Side-chain swaps in a minibinder against a putative amidase

The target is a putative amidase domain-containing protein from Bacilli: MPTYNRMAAVAYANRWWDSFNPEYPVFRDDCTNFISQCLRAGGAPMRGAPNRGQGWWMIGQPERWSYSWSVAHSLRWYLETSTQGLRATRVSSASELQLGDVIFYDFTGDGRIDHSTIVTRIEQGVPYVNAHTSNSSDRIYTYEDSSAYTPNMQYYYYHIEDEF

The starting binder has 74 residues: LAMYEGLSDEEKVAEAKKDQRNLLEQIIEEDQQKDSPEYAADVLSAFRDMLGKNPFLSAEDKAEALAYAEEKLR

This is the structural model for those sequences.
Amino acid sequence: MPTYNRMAAVAYANRWWDSFNPEYPVFRDDCTNFISQCLRAGGAPMRGAPNRGQGWWMIGQPERWSYSWSVAHSLRWYLETSTQGLRATRVSSASELQLGDVIFYDFTGDGRIDHSTIVTRIEQGVPYVNAHTSNSSDRIYTYEDSSAYTPNMQYYYYHIEDEF
Amino acid sequence: LAMYEGLSDEEKVAEAKKDQRNLLEQIIEEDQQKDSPEYAADVLSAFRDMLGKNPFLSAEDKAEALAYAEEKLR
Repeated sequence: MPTYNRMAAVAYANRWWDSFNPEYPVFRDDCTNFISQCLRAGGAPMRGAPNRGQGWWMIGQPERWSYSWSVAHSLRWYLETSTQGLRATRVSSASELQLGDVIFYDFTGDGRIDHSTIVTRIEQGVPYVNAHTSNSSDRIYTYEDSSAYTPNMQYYYYHIEDEF
Repeated sequence: LAMYEGLSDEEKVAEAKKDQRNLLEQIIEEDQQKDSPEYAADVLSAFRDMLGKNPFLSAEDKAEALAYAEEKLR
């Protein structure tokens, strides 16, 4: 069954936004690891192990992972370049996002990806998101209330493809 | 690559260079707590693979990026 289960990804995001699932590693900057866990809960297939620069994967024994699993810039790059399994299309506005889609954030507008979130609710075309680091649930996607927010904030919206 | 849509050819090269530098810095930051030469090898191998997939970087640009990464990890 090779389809993205958006409701399973959302259920995972709602269960784990304020805690850590012991089946997975914990990182100091955990935002991308959390998003990857949500995508995995939605059925996204792992690929590329054991090469840390290829694919998107995590292994529990011994514990190893691809950079795309845990690093925001790497996950965005993987979503841009993947042609099999977990794939995404960049969309131009938040109103094009669906549940279980992903947003990357560049708080200062300098091109560095600082944060990532998953869409868990949509109200009148406005996404609300869950995240780790800082733990967030049902937060408006704009992050305008974050201390890291600047007028130069850039949002990169990724629609996760329905078929793997 | 949709992340480069709407950019001129010159802008695509500039953005690709910036993206690869940001990528390298973030993977180094993740693995920085390790002291082993094996750790540096993982970063270099992964970075080389990621550079190989970028169609906007010339061979010279990729070689430059790799040399920078090698110095950073020394």

The binder's first two helices lie across a surface that mixes aromatic residues (target F27, W65, Y67, H73, W77) with arginines (target R52, R64, R112), while its N-terminus reaches target E80. All structures and outcomes here come from computation, not experiment. Each trial modifies the best design so far, the baseline, and swaps always name binder residues.

1. M3I changes an N-terminal methionine that rests against target R76, W77 and E80. By the model's reckoning, the variant is a weaker binder than the baseline. Isoleucine keeps those contacts and adds a backbone hydrogen bond to target R90, but binder L1, N22 and I27 each lose some contact. Its branching may shift the fit.

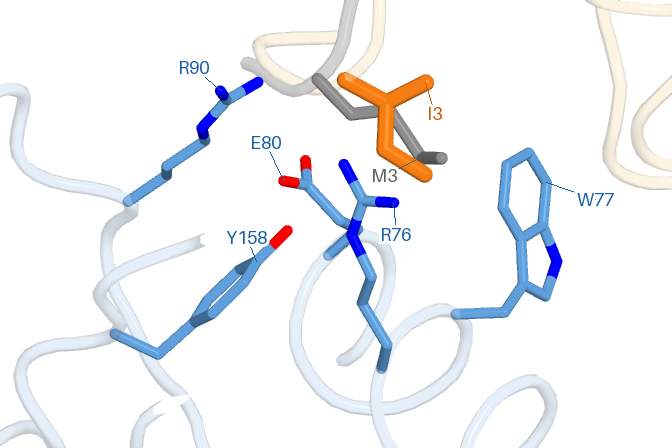
M3I near target R76, W77, E80 and R90, with the old side chain gray, the new one orange and target residues blue. Throughout, dashed lines are the polar contacts of just the one model drawn; the description keeps to bonds found in a majority of the models.

2. Q26R replaces a helix 1 glutamine that touches target V71 and hydrogen-bonds to the backbone of H73 and I113. The swap is predicted to make binding no different. Arginine forms a salt bridge with target D114 but gives up the H73 hydrogen bond and approaches positively charged R112, so the effects may cancel.

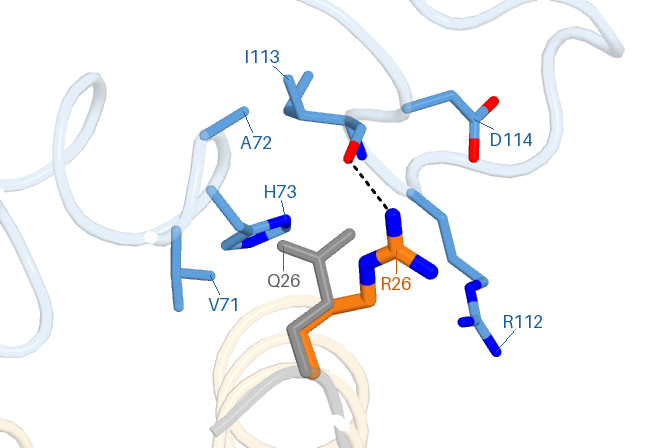
Q26R beside target H73, R112, I113 and D114.

3. L1E, E29Q, V43N and A46H come together. L1 leans on target W77 and E80, E29 pairs with R112, V43 grazes Y67, and A46 sits against that ring. The set greatly weakens the modelled interaction. The binder cannot be placed reliably, so neither a lost charge pair nor crowding at target Y67 can be singled out.

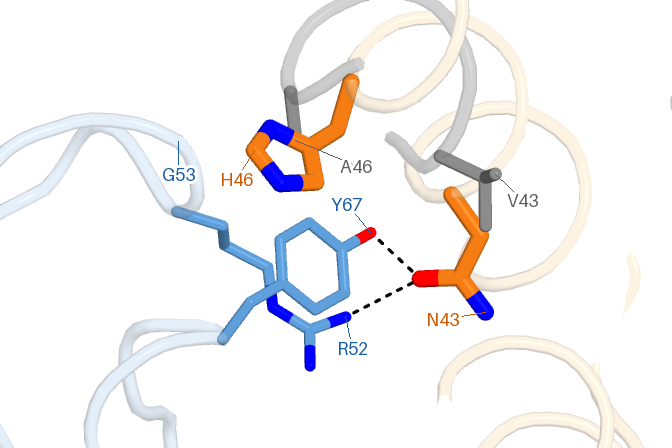
A46H and V43N near target R52, G53 and Y67.

4. M50F alters a helix 2 methionine lying against target G53 and Y67. The model makes this variant a stronger binder, and it becomes the baseline. Phenylalanine meets target W77 instead, and burying one aromatic ring against another plausibly accounts for the gain.

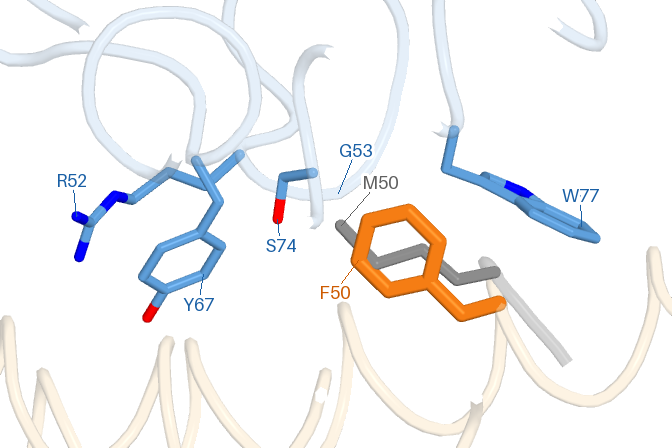
M50F among target G53, Y67 and W77.

5. V43Y enlarges a helix 2 valine whose backbone now hydrogen-bonds to target Y67. Predicted binding is far worse. The new ring touches Y67, but the hydrogen bond goes, as does the salt bridge from binder D42 to target R52. There is probably too little room for tyrosine.

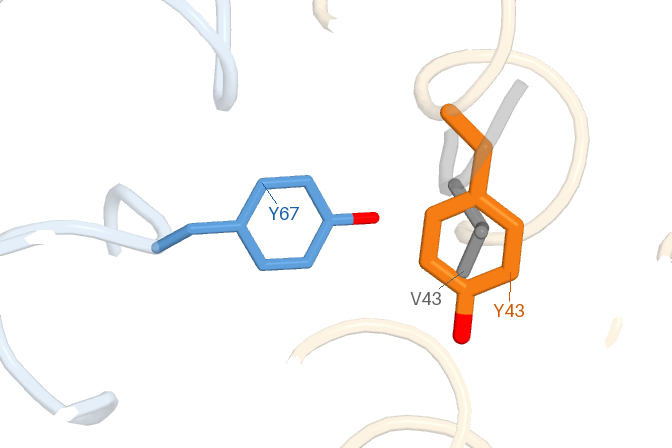
V43Y next to target Y67.

6. K53V replaces a helix 2 lysine that only brushes target W77. The computed interaction is essentially unchanged, and the lysine stays. Valine does settle against W77, but this small extra contact seems to count for little.

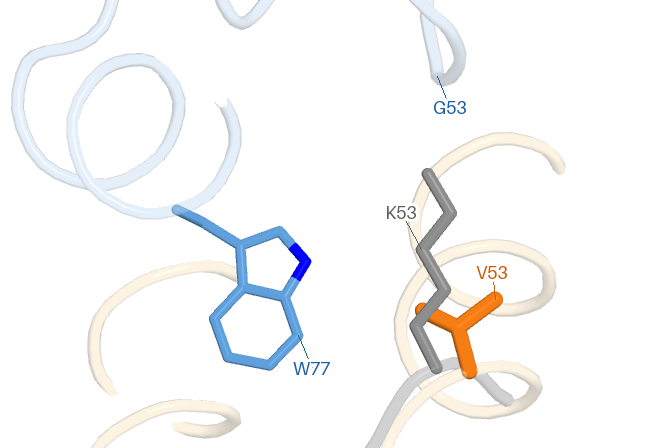
K53V near target G53 and W77.

7. I27M changes a helix 1 isoleucine touching target Y67 and V71. The variant comes out as a stronger binder in the model and is carried forward. Methionine retains only Y67, so added contacts do not explain the gain; perhaps its flexible, unbranched chain fits more comfortably.

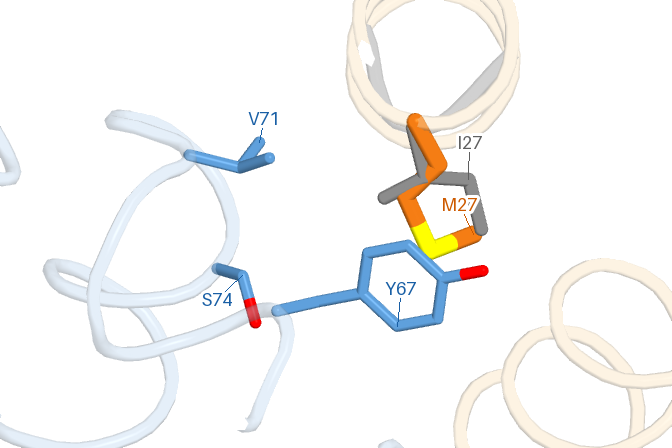
I27M beside target Y67, V71 and S74.

8. L23I, E30N, F50Y and A59E are combined. L23 touches target H73 and S74, F50 meets W77, and A59 makes no lasting contact. E30 lies against target F27, W65 and V71, pairs with R52 and hydrogen-bonds to W65 and S70. Binding is expected to be about the same, and none is kept. N30 holds only the target's S70 backbone and I23 loses S74, but Y50 adds G53 and binder Q32 reaches target V26, F27 and W65, possibly compensating.

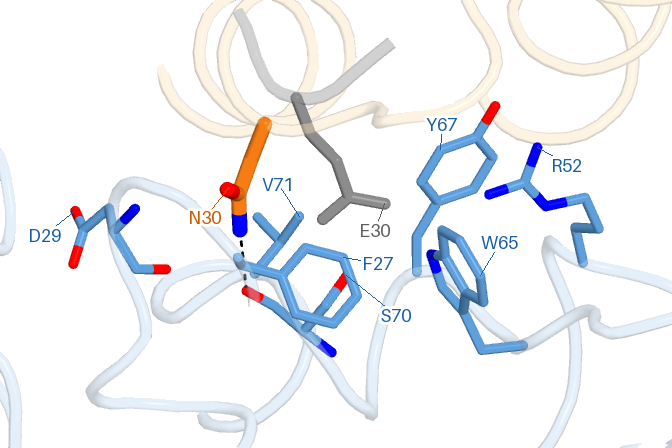
E30N among target F27, R52, W65, S70 and V71.

9. M27F replaces the methionine resting on target Y67. This weakens the predicted interaction. Phenylalanine still touches Y67, but binder N22 and Q26 slip off target H73 while D19 moves onto it. The rigid ring may displace helix 1.

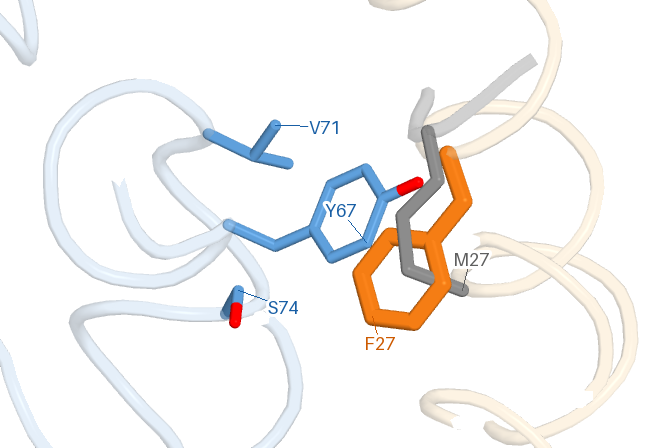
M27F beside target Y67, V71 and S74.

10. K34L changes a helix 1 lysine lying along target W65. The model rates it as good a binder as the baseline, which stands. Leucine makes the same contact, suggesting that a hydrocarbon surface suffices and the charge matters little.

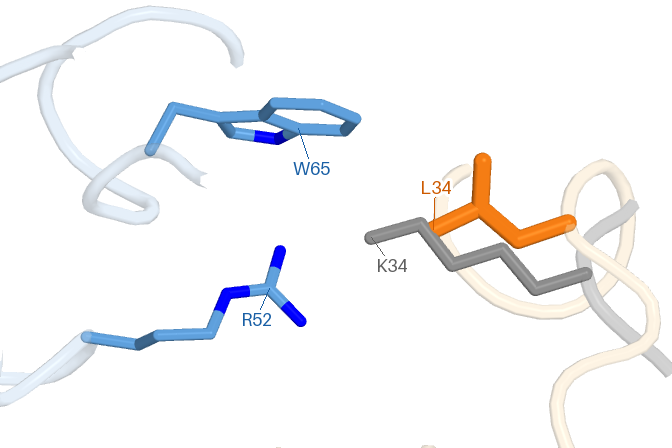
K34L near target R52 and W65.

11. A2M lengthens an alanine that touches target R90 and hydrogen-bonds through its backbone to E80. Computed binding is no different, and alanine remains. Methionine keeps these interactions and adds packing with target E80 and T89, perhaps too exposed to help.

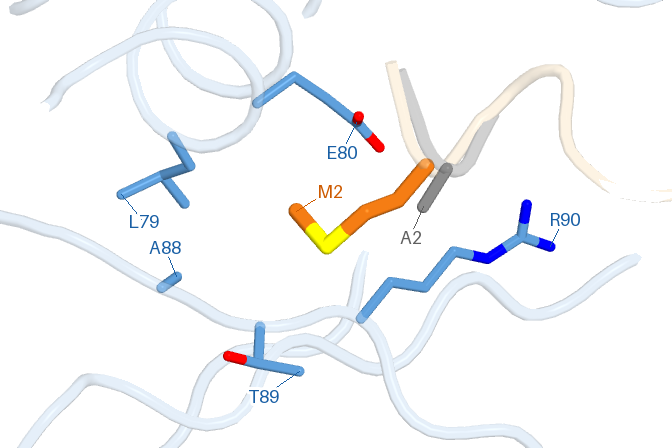
A2M near target E80, T89 and R90.

12. L23M, E30F, K34Q and S36M are made together. L23 touches target H73 and S74, E30 has its polar network with R52, W65 and S70, K34 lies along W65, and S36, in a loop, has no regular partner. The set strengthens the modelled interaction and becomes the baseline. M23 extends to target W77, F30 nestles among F27, W65, S70 and V71, Q34 meets F27, and M36 covers W65. Broader coverage of the aromatics may be responsible, though no swap is isolated.

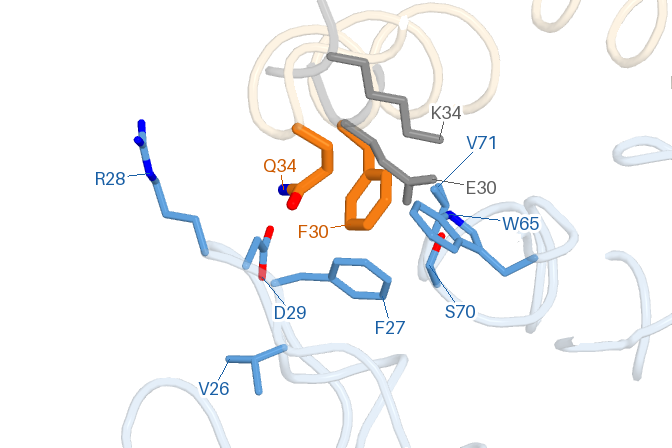
E30F and K34Q near target F27, W65, S70 and V71.

13. L1A, A2H, Q26A and F30M alter the N-terminal contacts with target W77 and E80, the glutamine's hydrogen bonds to H73 and I113, and the ring seated by F27 and W65. By the model's reckoning, the variant matches the baseline, which is retained. Positions 1, 2 and 26 nearly lose touch, and M30 misses target W65. New contacts from binder Q33 and Q34 to target R28 may offset this.

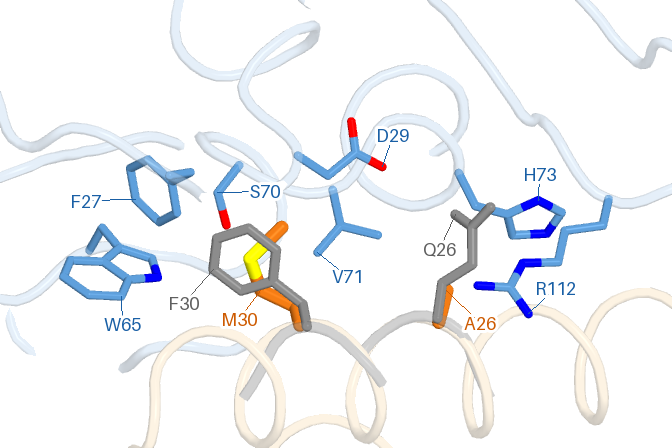
F30M and Q26A near target F27, S70, V71, H73 and R112.

14. E29P replaces the helix 1 glutamate paired with target R112. The variant is predicted to bind far worse, and no dependable binding position emerges. Proline removes the charge and also disrupts helical backbone hydrogen bonding; either could be responsible.

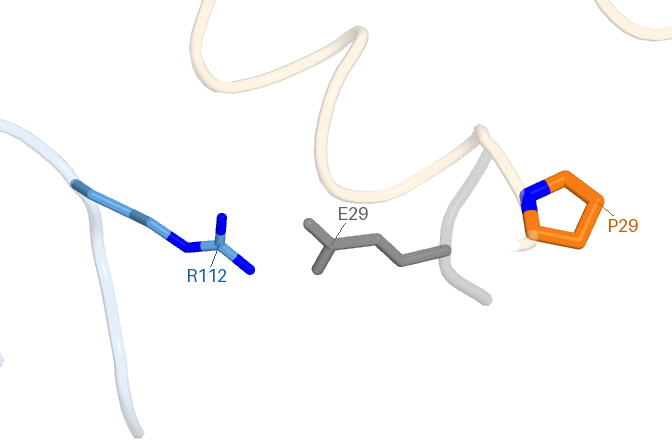
E29P near target R112, with the variant laid onto the earlier design's pose.

15. A2D, M23Y, Q34V and D42W come next. A2 bonds to target E80, M23 spans H73, S74 and W77, Q34 touches F27, and D42 in helix 2 forms salt bridges with R52 and R64. Together they sharply weaken the computed interaction. Y23 and V34 keep their partners, but W42 cannot pair with the arginines and D2 brings negative charge near target E80. The electrostatics are a plausible cause, though tyrosine's bulk may contribute.

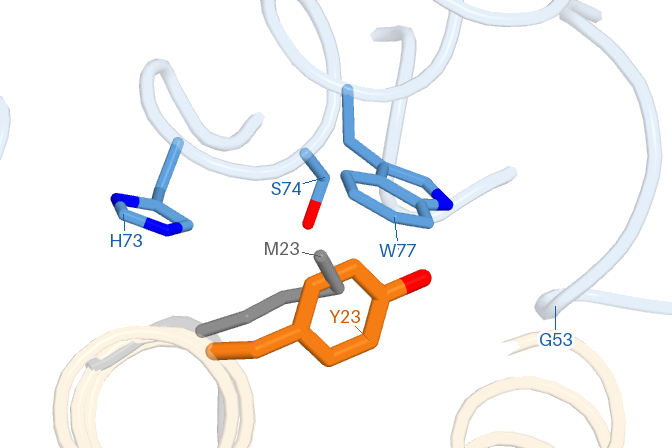
M23Y among target H73, S74 and W77.

16. F30E restores glutamate where the ring contacts target F27, W65, S70 and V71. The model finds it an equally good binder, and F30 stays. Glutamate still touches target F27 and V71 and hydrogen-bonds to W65 and S70. This suggests that the gain in trial 12 does not depend on the ring.

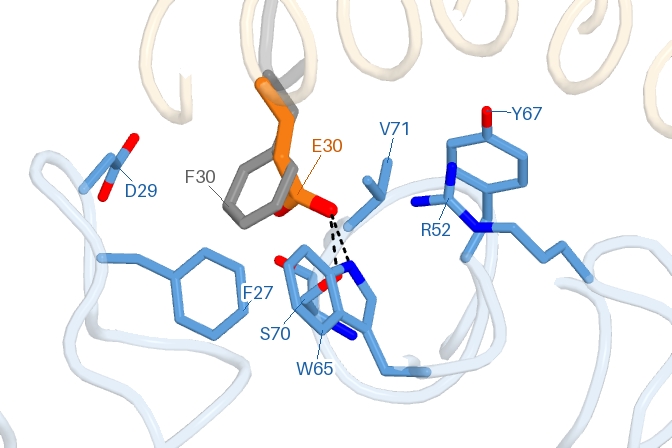
F30E among target F27, W65, S70 and V71.

17. M23Y, D31E, D42H and V43M are combined. M23 spans target H73, S74 and W77, D31 engages R52 and Y67, D42 pairs with R52 and R64, and V43's backbone bonds to Y67. Predicted binding is much worse. E31 preserves the aspartate's interactions, but Y23 loses target W77, H42 lacks the salt bridges and M43 loses the hydrogen bond. The resemblance to trials 5 and 15 casts suspicion on all of these losses without separating them.

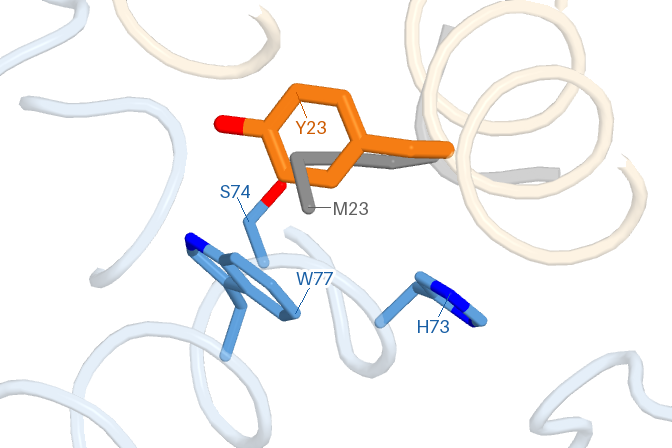
M23Y beside target H73, S74 and W77.

18. F30N puts a small amide in place of the ring lying against target F27, W65, S70 and V71. This leaves the modelled interaction about where it was, and is not adopted. Like glutamate, asparagine touches target F27 and V71 and hydrogen-bonds to W65 and S70, so polar bonding can apparently substitute for aromatic packing.

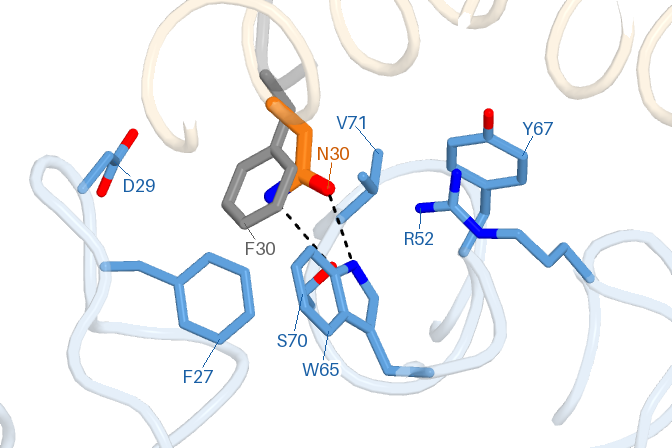
F30N among target F27, W65, S70 and V71.

The best design is the one from trial 12, carrying L23M, I27M, E30F, K34Q, S36M and M50F, and it is predicted to bind far better than the start: LAMYEGLSDEEKVAEAKKDQRNMLEQMIEFDQQQDMPEYAADVLSAFRDFLGKNPFLSAEDKAEALAYAEEKLR

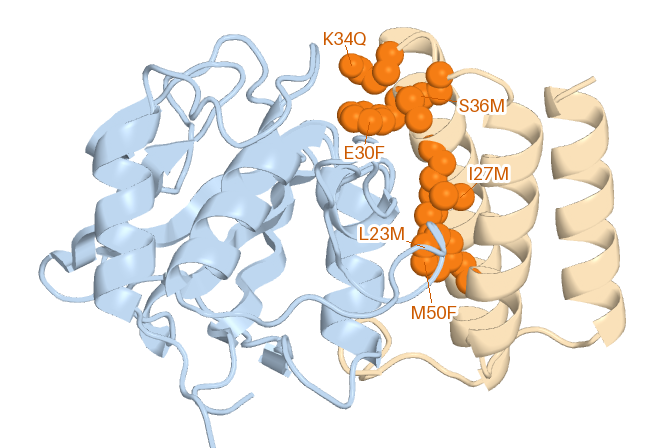
The final complex, with the target pale blue, the binder pale orange and side chains that differ from the start as orange spheres.

For this target, the predictions favor well-fitted hydrophobic side chains over the aromatic surface. The clearest cases are binder F50 against target W77, and M27, in preference to isoleucine or phenylalanine, against Y67. Methionine also beats isoleucine at binder position 3. Binder M23 and M36 extend the coverage of target W77 and W65, though they help only as part of a tested group. Binder position 30 accepts aromatic or polar residues, and positions 2, 26, 34 and 53 tolerate some variety.

The predictions also favor keeping acids opposite the target's arginines: binder E29 at R112, D31 at R52, and D42 at R52 and R64. That evidence is less direct, since E29 and D42 are only removed alongside other swaps or by proline, and position 31 is always acidic. Keep binder V43 small beside target Y67, avoid proline within helix 1, and be wary of tyrosine at binder position 23.